The target, a Pseudomonadota protein annotated as polyketide cyclase / dehydrase and lipid transport: MKIEFLRDIAAPKELVWQVITDFSAYGEWNPFVTACDAELRAGAPISMTVVLGKNVRDQVEFVSQVIPGELFEYRMKPAGPLLHSYRQHEVIALDDGNTRYRSTFELNGWISGLVGLSLGSALEDGFQGMTDSLVSRAESLV

The starting design, a 68-residue minibinder with four helices: EEFSEEVLAVFERLRREMPLGGGLYELAEKLKDPEEFERKARVFARQRGVSYEEAARFLAELRDAIPQ

In silico complex, binder last:
């Protein structure tokens, strides 16, 4: 299962990057990840409070890739052959001084089809809400 | 009929550890509802190409591995 959102944001890339990587401030704007503690370093944990529909759960994932000012990615600790995922955030400068933000999520493994059928809409709604709020937060700071 | 050592190790870890993310614990919660369990076992059997009985046994172990 793969979920992707693309949005053009009327803000400079550096500002959008600052908003998405200011993890301790997530609770001010982010309806999906309401608290976050992370270090942008491959292998470092990222601790999140995640809202999926009516369920709120603390979870820990691990940073897998950082391209400073451009991209960061984290992954769940794999549940053997059953399940593994990644979430990726990318900011791309546009010619007009605006930014294209890409949110990518992919889920694979033996039970990924069941997770997709059961929680796919809640995941999509969460990623959309985070994307919409990122746009609003970043544009408010211009 | 028998789970591999890797799968058994995953079930043991789920009983002991904090949530791993990816919707795993949320799926296991949904499996507590008998109607949802039966429906998901049929889907899983089709996706994996296994019998309903094999799929149901696997999903029951997954459900029961999640801490209360």

The target's site includes a largely hydrophobic helical stretch from Ile111 to Leu123, neighboring Trp110, a loop from Met76 to Leu83, and strands bearing Leu52, Asn55, Arg57 and Gln59. All structures and binding changes here are computed, and none is confirmed by measurement. Each variant mutates the binder and is compared with the current lead, initially the starting design.

Glutamine 47, in helix 3, rests against the target's Gly113. If it changes to tryptophan, does predicted binding go down?

Result: Yes, sharply, and no reliable complex emerges. A bulky indole may not fit so close to the target's helical backbone.

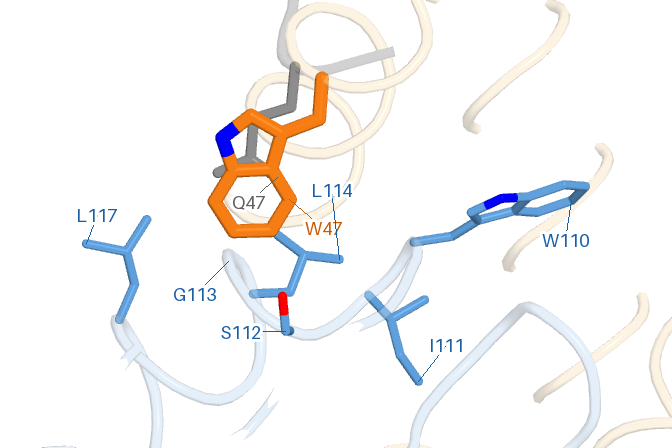
Glutamine 47 to tryptophan, overlaid on the lead's pose near the target's Gly113 and Leu114, with the old side chain gray, the new orange and target residues blue. The close-ups each come from a single predicted structure, whose polar contacts are dashed; some don't hold up in repeat predictions, and the text doesn't count them.

Phenylalanine 58, in helix 4, nestles against the target's Leu82, Trp110 and Ile111. Is phenylalanine 58 to tyrosine predicted to at least match the current lead?

Result: No, it falls far short, with no dependable placement. The added hydroxyl is probably costly in these nonpolar surroundings.

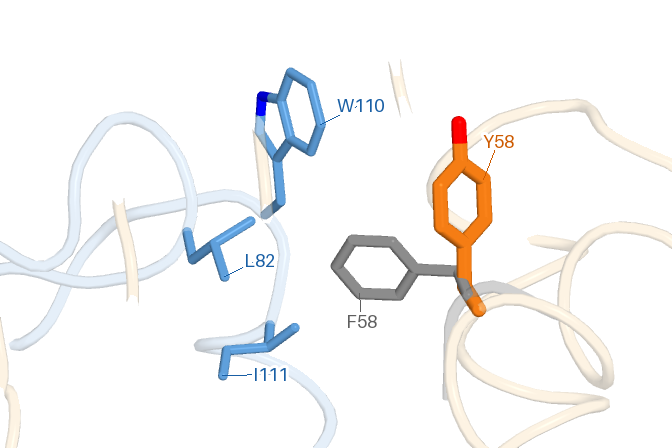
Phenylalanine 58 to tyrosine, overlaid on the lead's pose, with the target's Leu82, Trp110 and Ile111.

Leucine 27, in helix 2, touches the target's Ile111 and Leu114. Does leucine 27 to glutamine push predicted affinity up or down?

Result: Far down, and the binder's position becomes uncertain. An amide would give up water here without finding hydrogen-bond partners among those side chains.

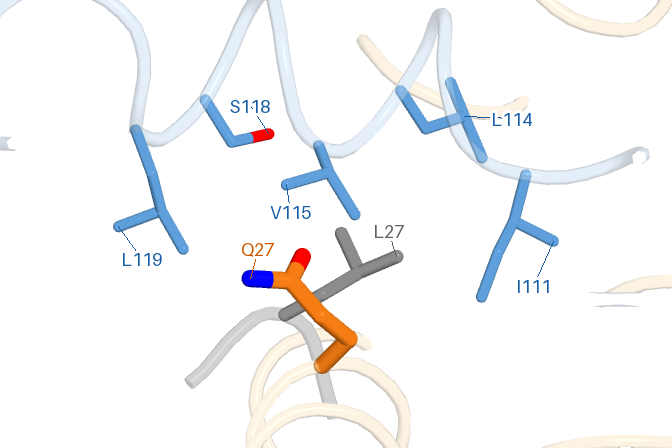
Leucine 27 to glutamine, overlaid on the lead's pose, with the target's Ile111, Leu114 and Val115.

Lysine 40, in helix 3, lies against the target's Leu114 and hydrogen-bonds to Ser118. After lysine 40 to phenylalanine, is binding expected to weaken?

Result: No, it is predicted to strengthen, and this variant becomes the current lead. The ring covers Leu114 and Ser118. Binder Val43 gains contact with the target's Leu117 and binder Phe44 with Trp110, while Gln47 eases away from Gly113. Nonpolar coverage seems worth more here than the lost hydrogen bond.

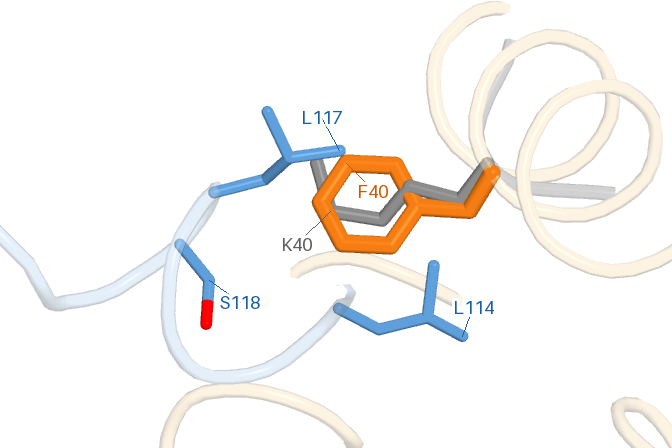
Lysine 40 to phenylalanine, with the target's Leu114, Leu117 and Ser118.

Phenylalanine 58 still meets the target's Leu82, Trp110 and Ile111. If it changes to glutamate, does predicted binding go down?

Result: Yes, steeply, with no credible binding arrangement. Losing the ring and burying a charge are both likely costs. Like tyrosine, glutamate brings polarity into a hydrophobic spot.

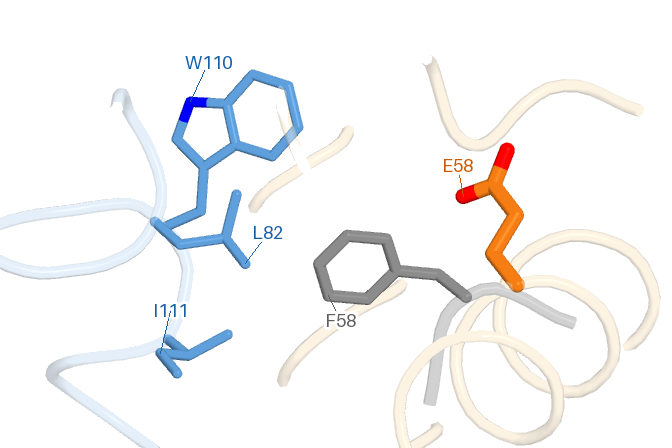
Phenylalanine 58 to glutamate, overlaid on the lead's pose, with the target's Leu82, Trp110 and Ile111.

Glutamate 26, in helix 2, forms a salt bridge with the target's Arg57 and touches Leu119. Is glutamate 26 to serine predicted to at least match the current lead?

Result: Yes, it roughly matches it, and the lead stays unchanged. Serine keeps the Leu119 contact and hydrogen-bonds to the side chain and backbone of the target's Ser118. These bonds may offset the missing salt bridge.

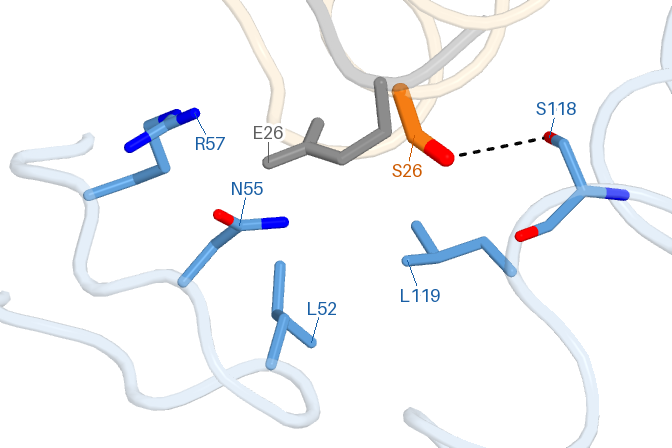
Glutamate 26 to serine, with the target's Arg57, Ser118 and Leu119.

Glutamine 47 now only grazes the target's Gly113 and Leu114. Does glutamine 47 to leucine push predicted affinity up or down?

Result: Far down on this lead, with no trustworthy complex. Such faint original contacts do not explain so large a loss.

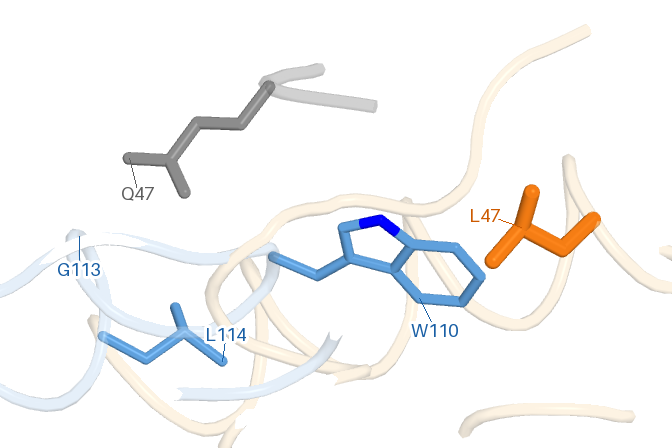
Glutamine 47 to leucine, overlaid on the lead's pose, with the target's Trp110, Gly113 and Leu114.

Leucine 27 remains against the target's Ile111 and Leu114. After leucine 27 to tryptophan, is binding expected to weaken?

Result: Yes, greatly, and the model cannot place the binder with confidence. Tryptophan is hydrophobic but probably too large. Together with the glutamine variant, this suggests that both size and polarity matter.

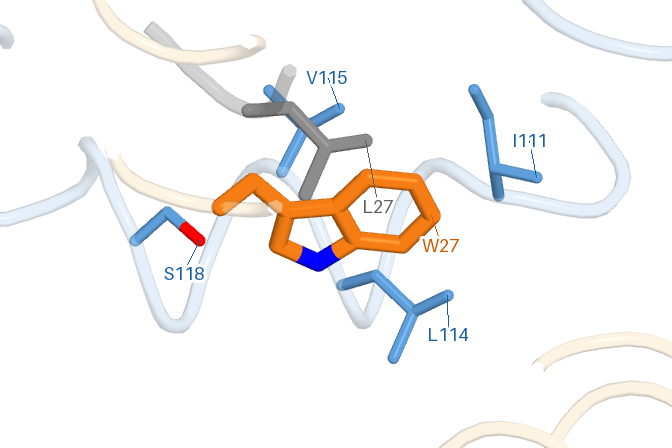
Leucine 27 to tryptophan, with the target's Ile111, Leu114 and Val115.

Arginine 13, in helix 1, lies along the target's similarly charged Lys77 and hydrogen-bonds to the backbone of Pro78. If it changes to phenylalanine, does predicted binding go down?

Result: Yes, heavily, leaving no reliable docking. Phenylalanine removes the charge repulsion but cannot make the hydrogen bond, which may matter more.

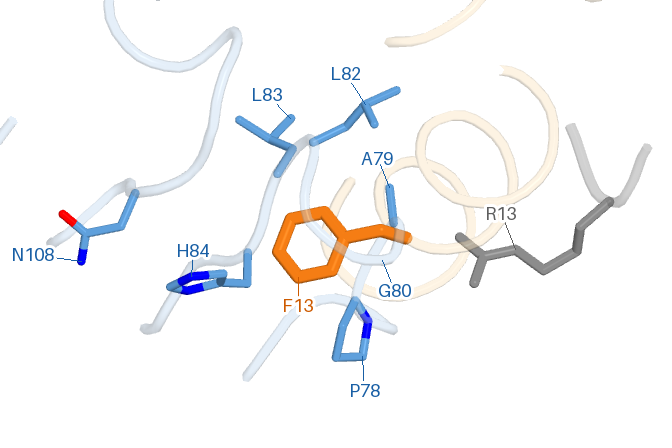
Arginine 13 to phenylalanine, overlaid on the lead's pose, with the target's Pro78, Ala79 and Gly80.

Glutamate 26 still pairs with the target's Arg57 and touches Leu119. Is glutamate 26 to aspartate predicted to at least match the current lead?

Result: Yes, it is about level, and is not carried forward. Aspartate keeps both interactions and adds a hydrogen bond to the target's Asn55, while binder Leu27 loses contact with Ile111. This position seems to accept different polar solutions.

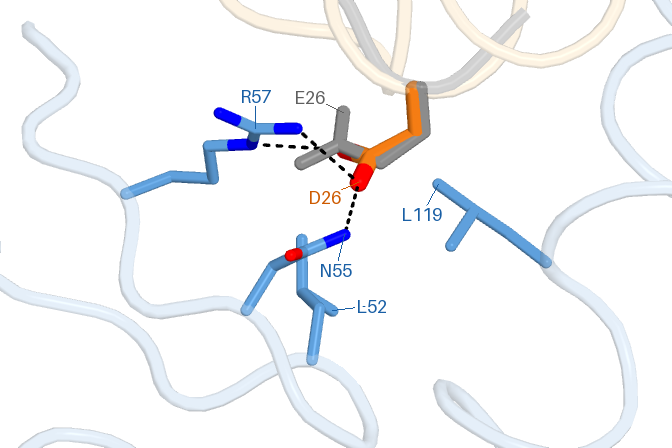
Glutamate 26 to aspartate, with the target's Asn55, Arg57 and Leu119.

Arginine 48, in helix 3, leans on the target's Trp110. Does arginine 48 to lysine push predicted affinity up or down?

Result: Down. Lysine still touches Trp110 and even hydrogen-bonds to its backbone, but contacts shift elsewhere, with binder Val7 leaving Trp110. Arginine's flat guanidinium group may suit the indole better than lysine's amine does.

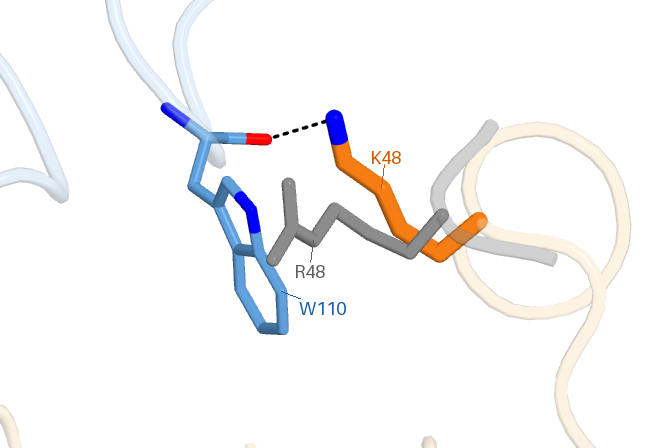
Arginine 48 to lysine, with the target's Trp110.

Glycine 21, in the loop between helices 1 and 2, just brushes the target's Gln59. After glycine 21 to leucine, is binding expected to weaken?

Result: Yes, it drops, although leucine reaches the target's Met76. Binder Leu27 also loses Ile111, but it does so harmlessly in the aspartate variant. The loop may need glycine's backbone freedom here.

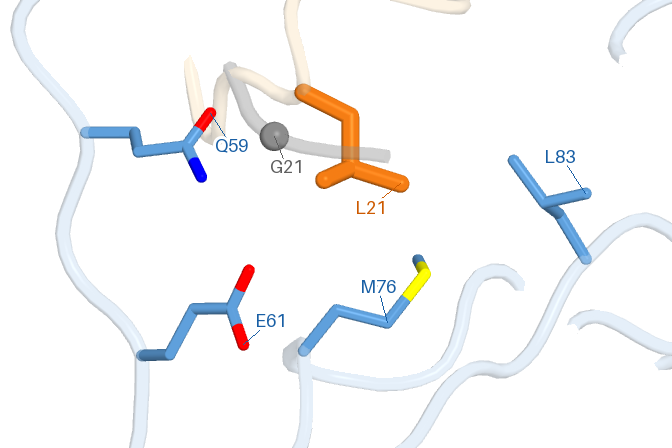
Glycine 21 to leucine, with the target's Gln59, Met76 and Leu83.

Leucine 24, in helix 2, sits against the target's Leu83. If it changes to alanine, does predicted binding go down?

Result: Yes, it falls. Alanine scarcely reaches Leu83, so lost hydrophobic contact is the likely cause. A new backbone hydrogen bond from binder Gly22 to the target's Gln59 does not make up for it.

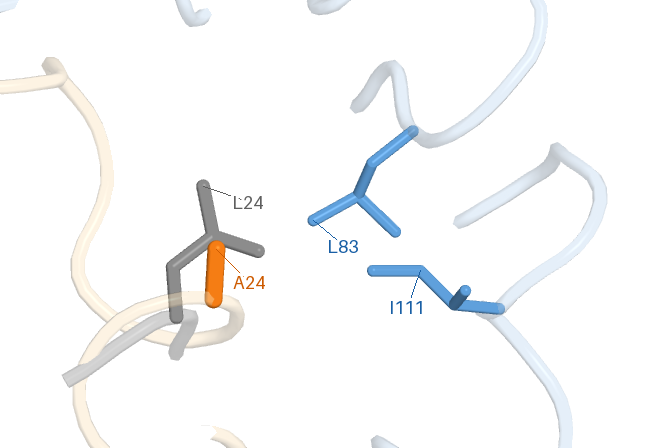
Leucine 24 to alanine, with the target's Leu83 and Ile111.

Glutamate 12 in helix 1 and methionine 18 in the loop make no lasting target contact, while loop glycine 22 skims the target's Met76, Leu83 and Val115. Is a variant combining glutamate 12 to alanine, methionine 18 to lysine and glycine 22 to isoleucine predicted to at least match the current lead?

Result: Yes, it surpasses it, and all three mutations carry forward. Ile22 reaches the target's Phe105 and Leu123, and its backbone hydrogen-bonds to Gln59. Ala12 and Lys18 stay clear of the target. Filling hydrophobic space is a plausible explanation, but no variant separates the three contributions.

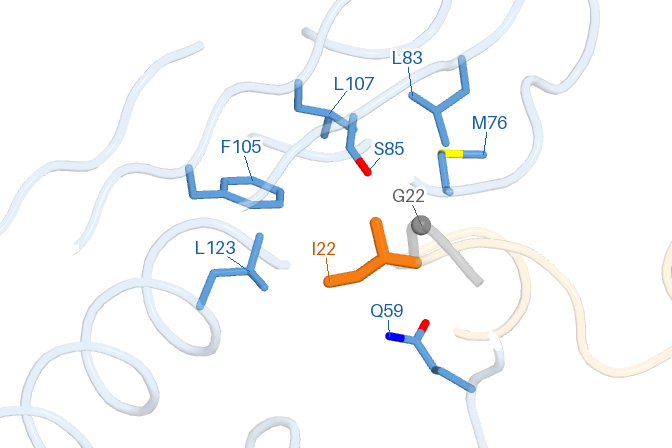
Glycine 22 to isoleucine, with the target's Gln59, Phe105 and Leu123.

Valine 10 in helix 1 touches the target's Ala79, loop proline 19 touches Val60, and leucine 27 touches Ile111 and Leu114. Together, do valine 10 to tyrosine, proline 19 to leucine and leucine 27 to lysine push predicted affinity up or down?

Result: Far down, with no convincing complex. A charge at position 27 is suspect given the earlier losses there, but the other two mutations could also contribute.

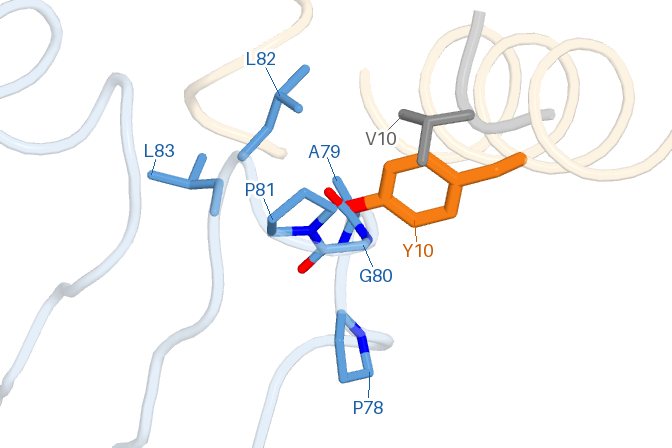
Valine 10 to tyrosine, overlaid on the lead's pose, with the target's Pro78, Ala79 and Pro81.

In the current lead, glutamine 47 lightly touches the target's Trp110, Gly113 and Leu114. After glutamine 47 to leucine on this background, is binding expected to weaken?

Result: No, it is predicted to improve, and the variant becomes the current lead. Leucine only grazes Gly113, while binder Ile22 gains contact with the target's Leu52. Local contacts do not explain the reversal. The earlier loss comes on a lead without the mutations at 12, 18 and 22, so the effect appears to depend on context.

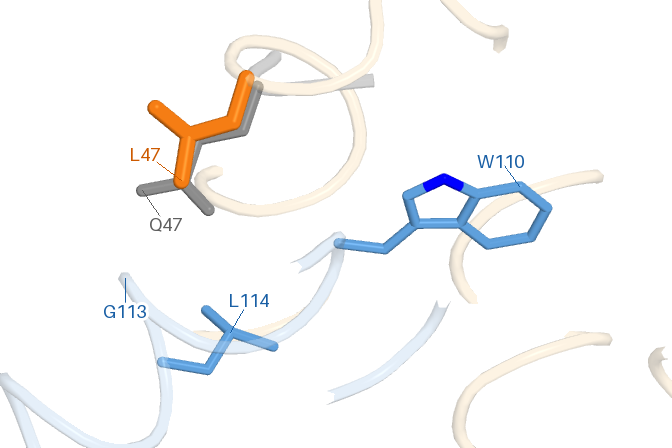
Glutamine 47 to leucine, with the target's Trp110, Gly113 and Leu114.

Isoleucine 22 now contacts the target's Leu52, Leu119 and Leu123, with its backbone bonded to Gln59. If it changes to tyrosine, does predicted binding go down?

Result: Yes, it declines. Tyrosine touches the target's Val50, Leu52, Gln59 and Leu123, but loses Leu119 and the backbone hydrogen bond. The larger ring may nudge the loop out of position.

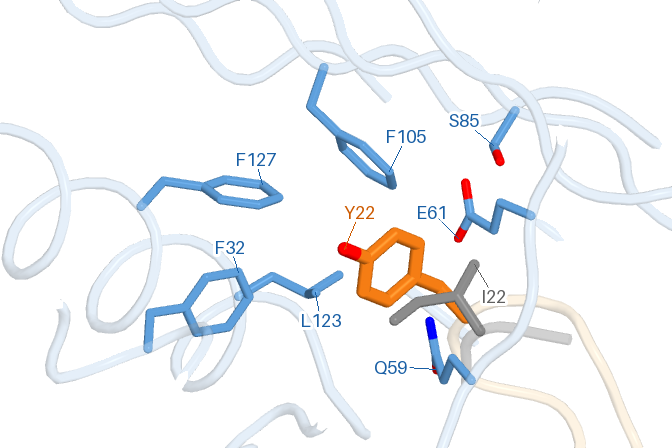
Isoleucine 22 to tyrosine, with the target's Gln59, Phe105 and Leu123.

Valine 43, in helix 3, meets the target's Leu114 and Leu117. Is valine 43 to isoleucine predicted to at least match the current lead?

Result: Yes, it does better and takes over as the current lead. Isoleucine keeps both partners, and its extra carbon probably tightens the fit. In helix 2, Glu26 gains a hydrogen bond to the target's Asn55, Leu27 reaches Val115, and Lys30 meets Ser118.

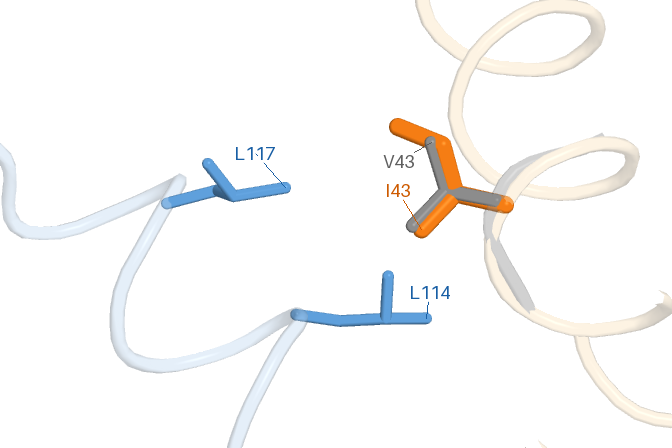
Valine 43 to isoleucine, with the target's Leu114 and Leu117.

Tyrosine 25, in helix 2, rests on the target's Arg57. Glutamate 26 engages Asn55, Arg57 and Leu119, and phenylalanine 40 covers Leu114 and Leu117. Together, do tyrosine 25 to glutamine, glutamate 26 to glutamine and phenylalanine 40 to tryptophan push predicted affinity up or down?

Result: Far down, and no dependable interface emerges. Arg57 loses both an aromatic neighbor and a charge partner, while tryptophan may crowd the target's helix. The effects cannot be separated, although the serine variant suggests that the salt bridge alone is dispensable.

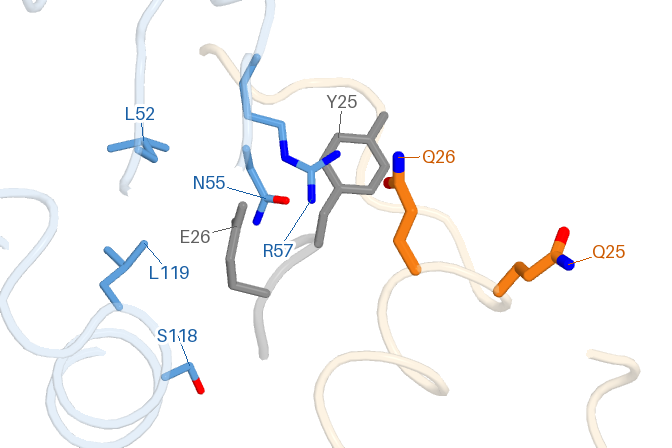
Tyrosine 25 to glutamine and glutamate 26 to glutamine, overlaid on the lead's pose, with the target's Asn55, Arg57 and Leu119.

The best design overall carries glutamate 12 to alanine, methionine 18 to lysine, glycine 22 to isoleucine, lysine 40 to phenylalanine, valine 43 to isoleucine and glutamine 47 to leucine. It has a confidently modelled interface and is predicted to bind far better than the starting design.

Its sequence: EEFSEEVLAVFARLRREKPLGIGLYELAEKLKDPEEFERFARIFARLRGVSYEEAARFLAELRDAIPQ

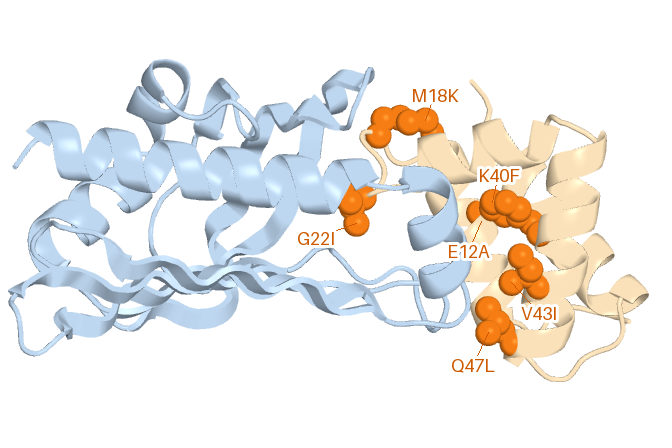
The whole final complex, with the target pale blue, the binder pale orange and side chains that differ from the start as orange spheres.

The predictions favor well-fitted hydrophobic side chains across this site. Binder Leu27 and Phe58 cover the target's Ile111 and its neighbors, Phe40 and Ile43 cover Leu114 and Leu117, and Leu24 meets Leu83. In the binder's loop, they favor a flexible Gly21 beside Ile22, which reaches the target's Leu52 and Leu123 while its backbone bonds to Gln59.

Among polar positions, they favor arginine at 13, by the target's Pro78 backbone, and at 48, against Trp110. Binder position 26 accepts glutamate, aspartate or serine. Leucine at 47 helps only in the later background, so it needs checking in each new context.

The predictions argue against added polarity at binder positions 27 and 58, bulky aromatics at 22, 27 and 47, and shortening Leu24. They also caution against judging a mutation by its new contacts alone, since several variants gain some and are still predicted to bind worse.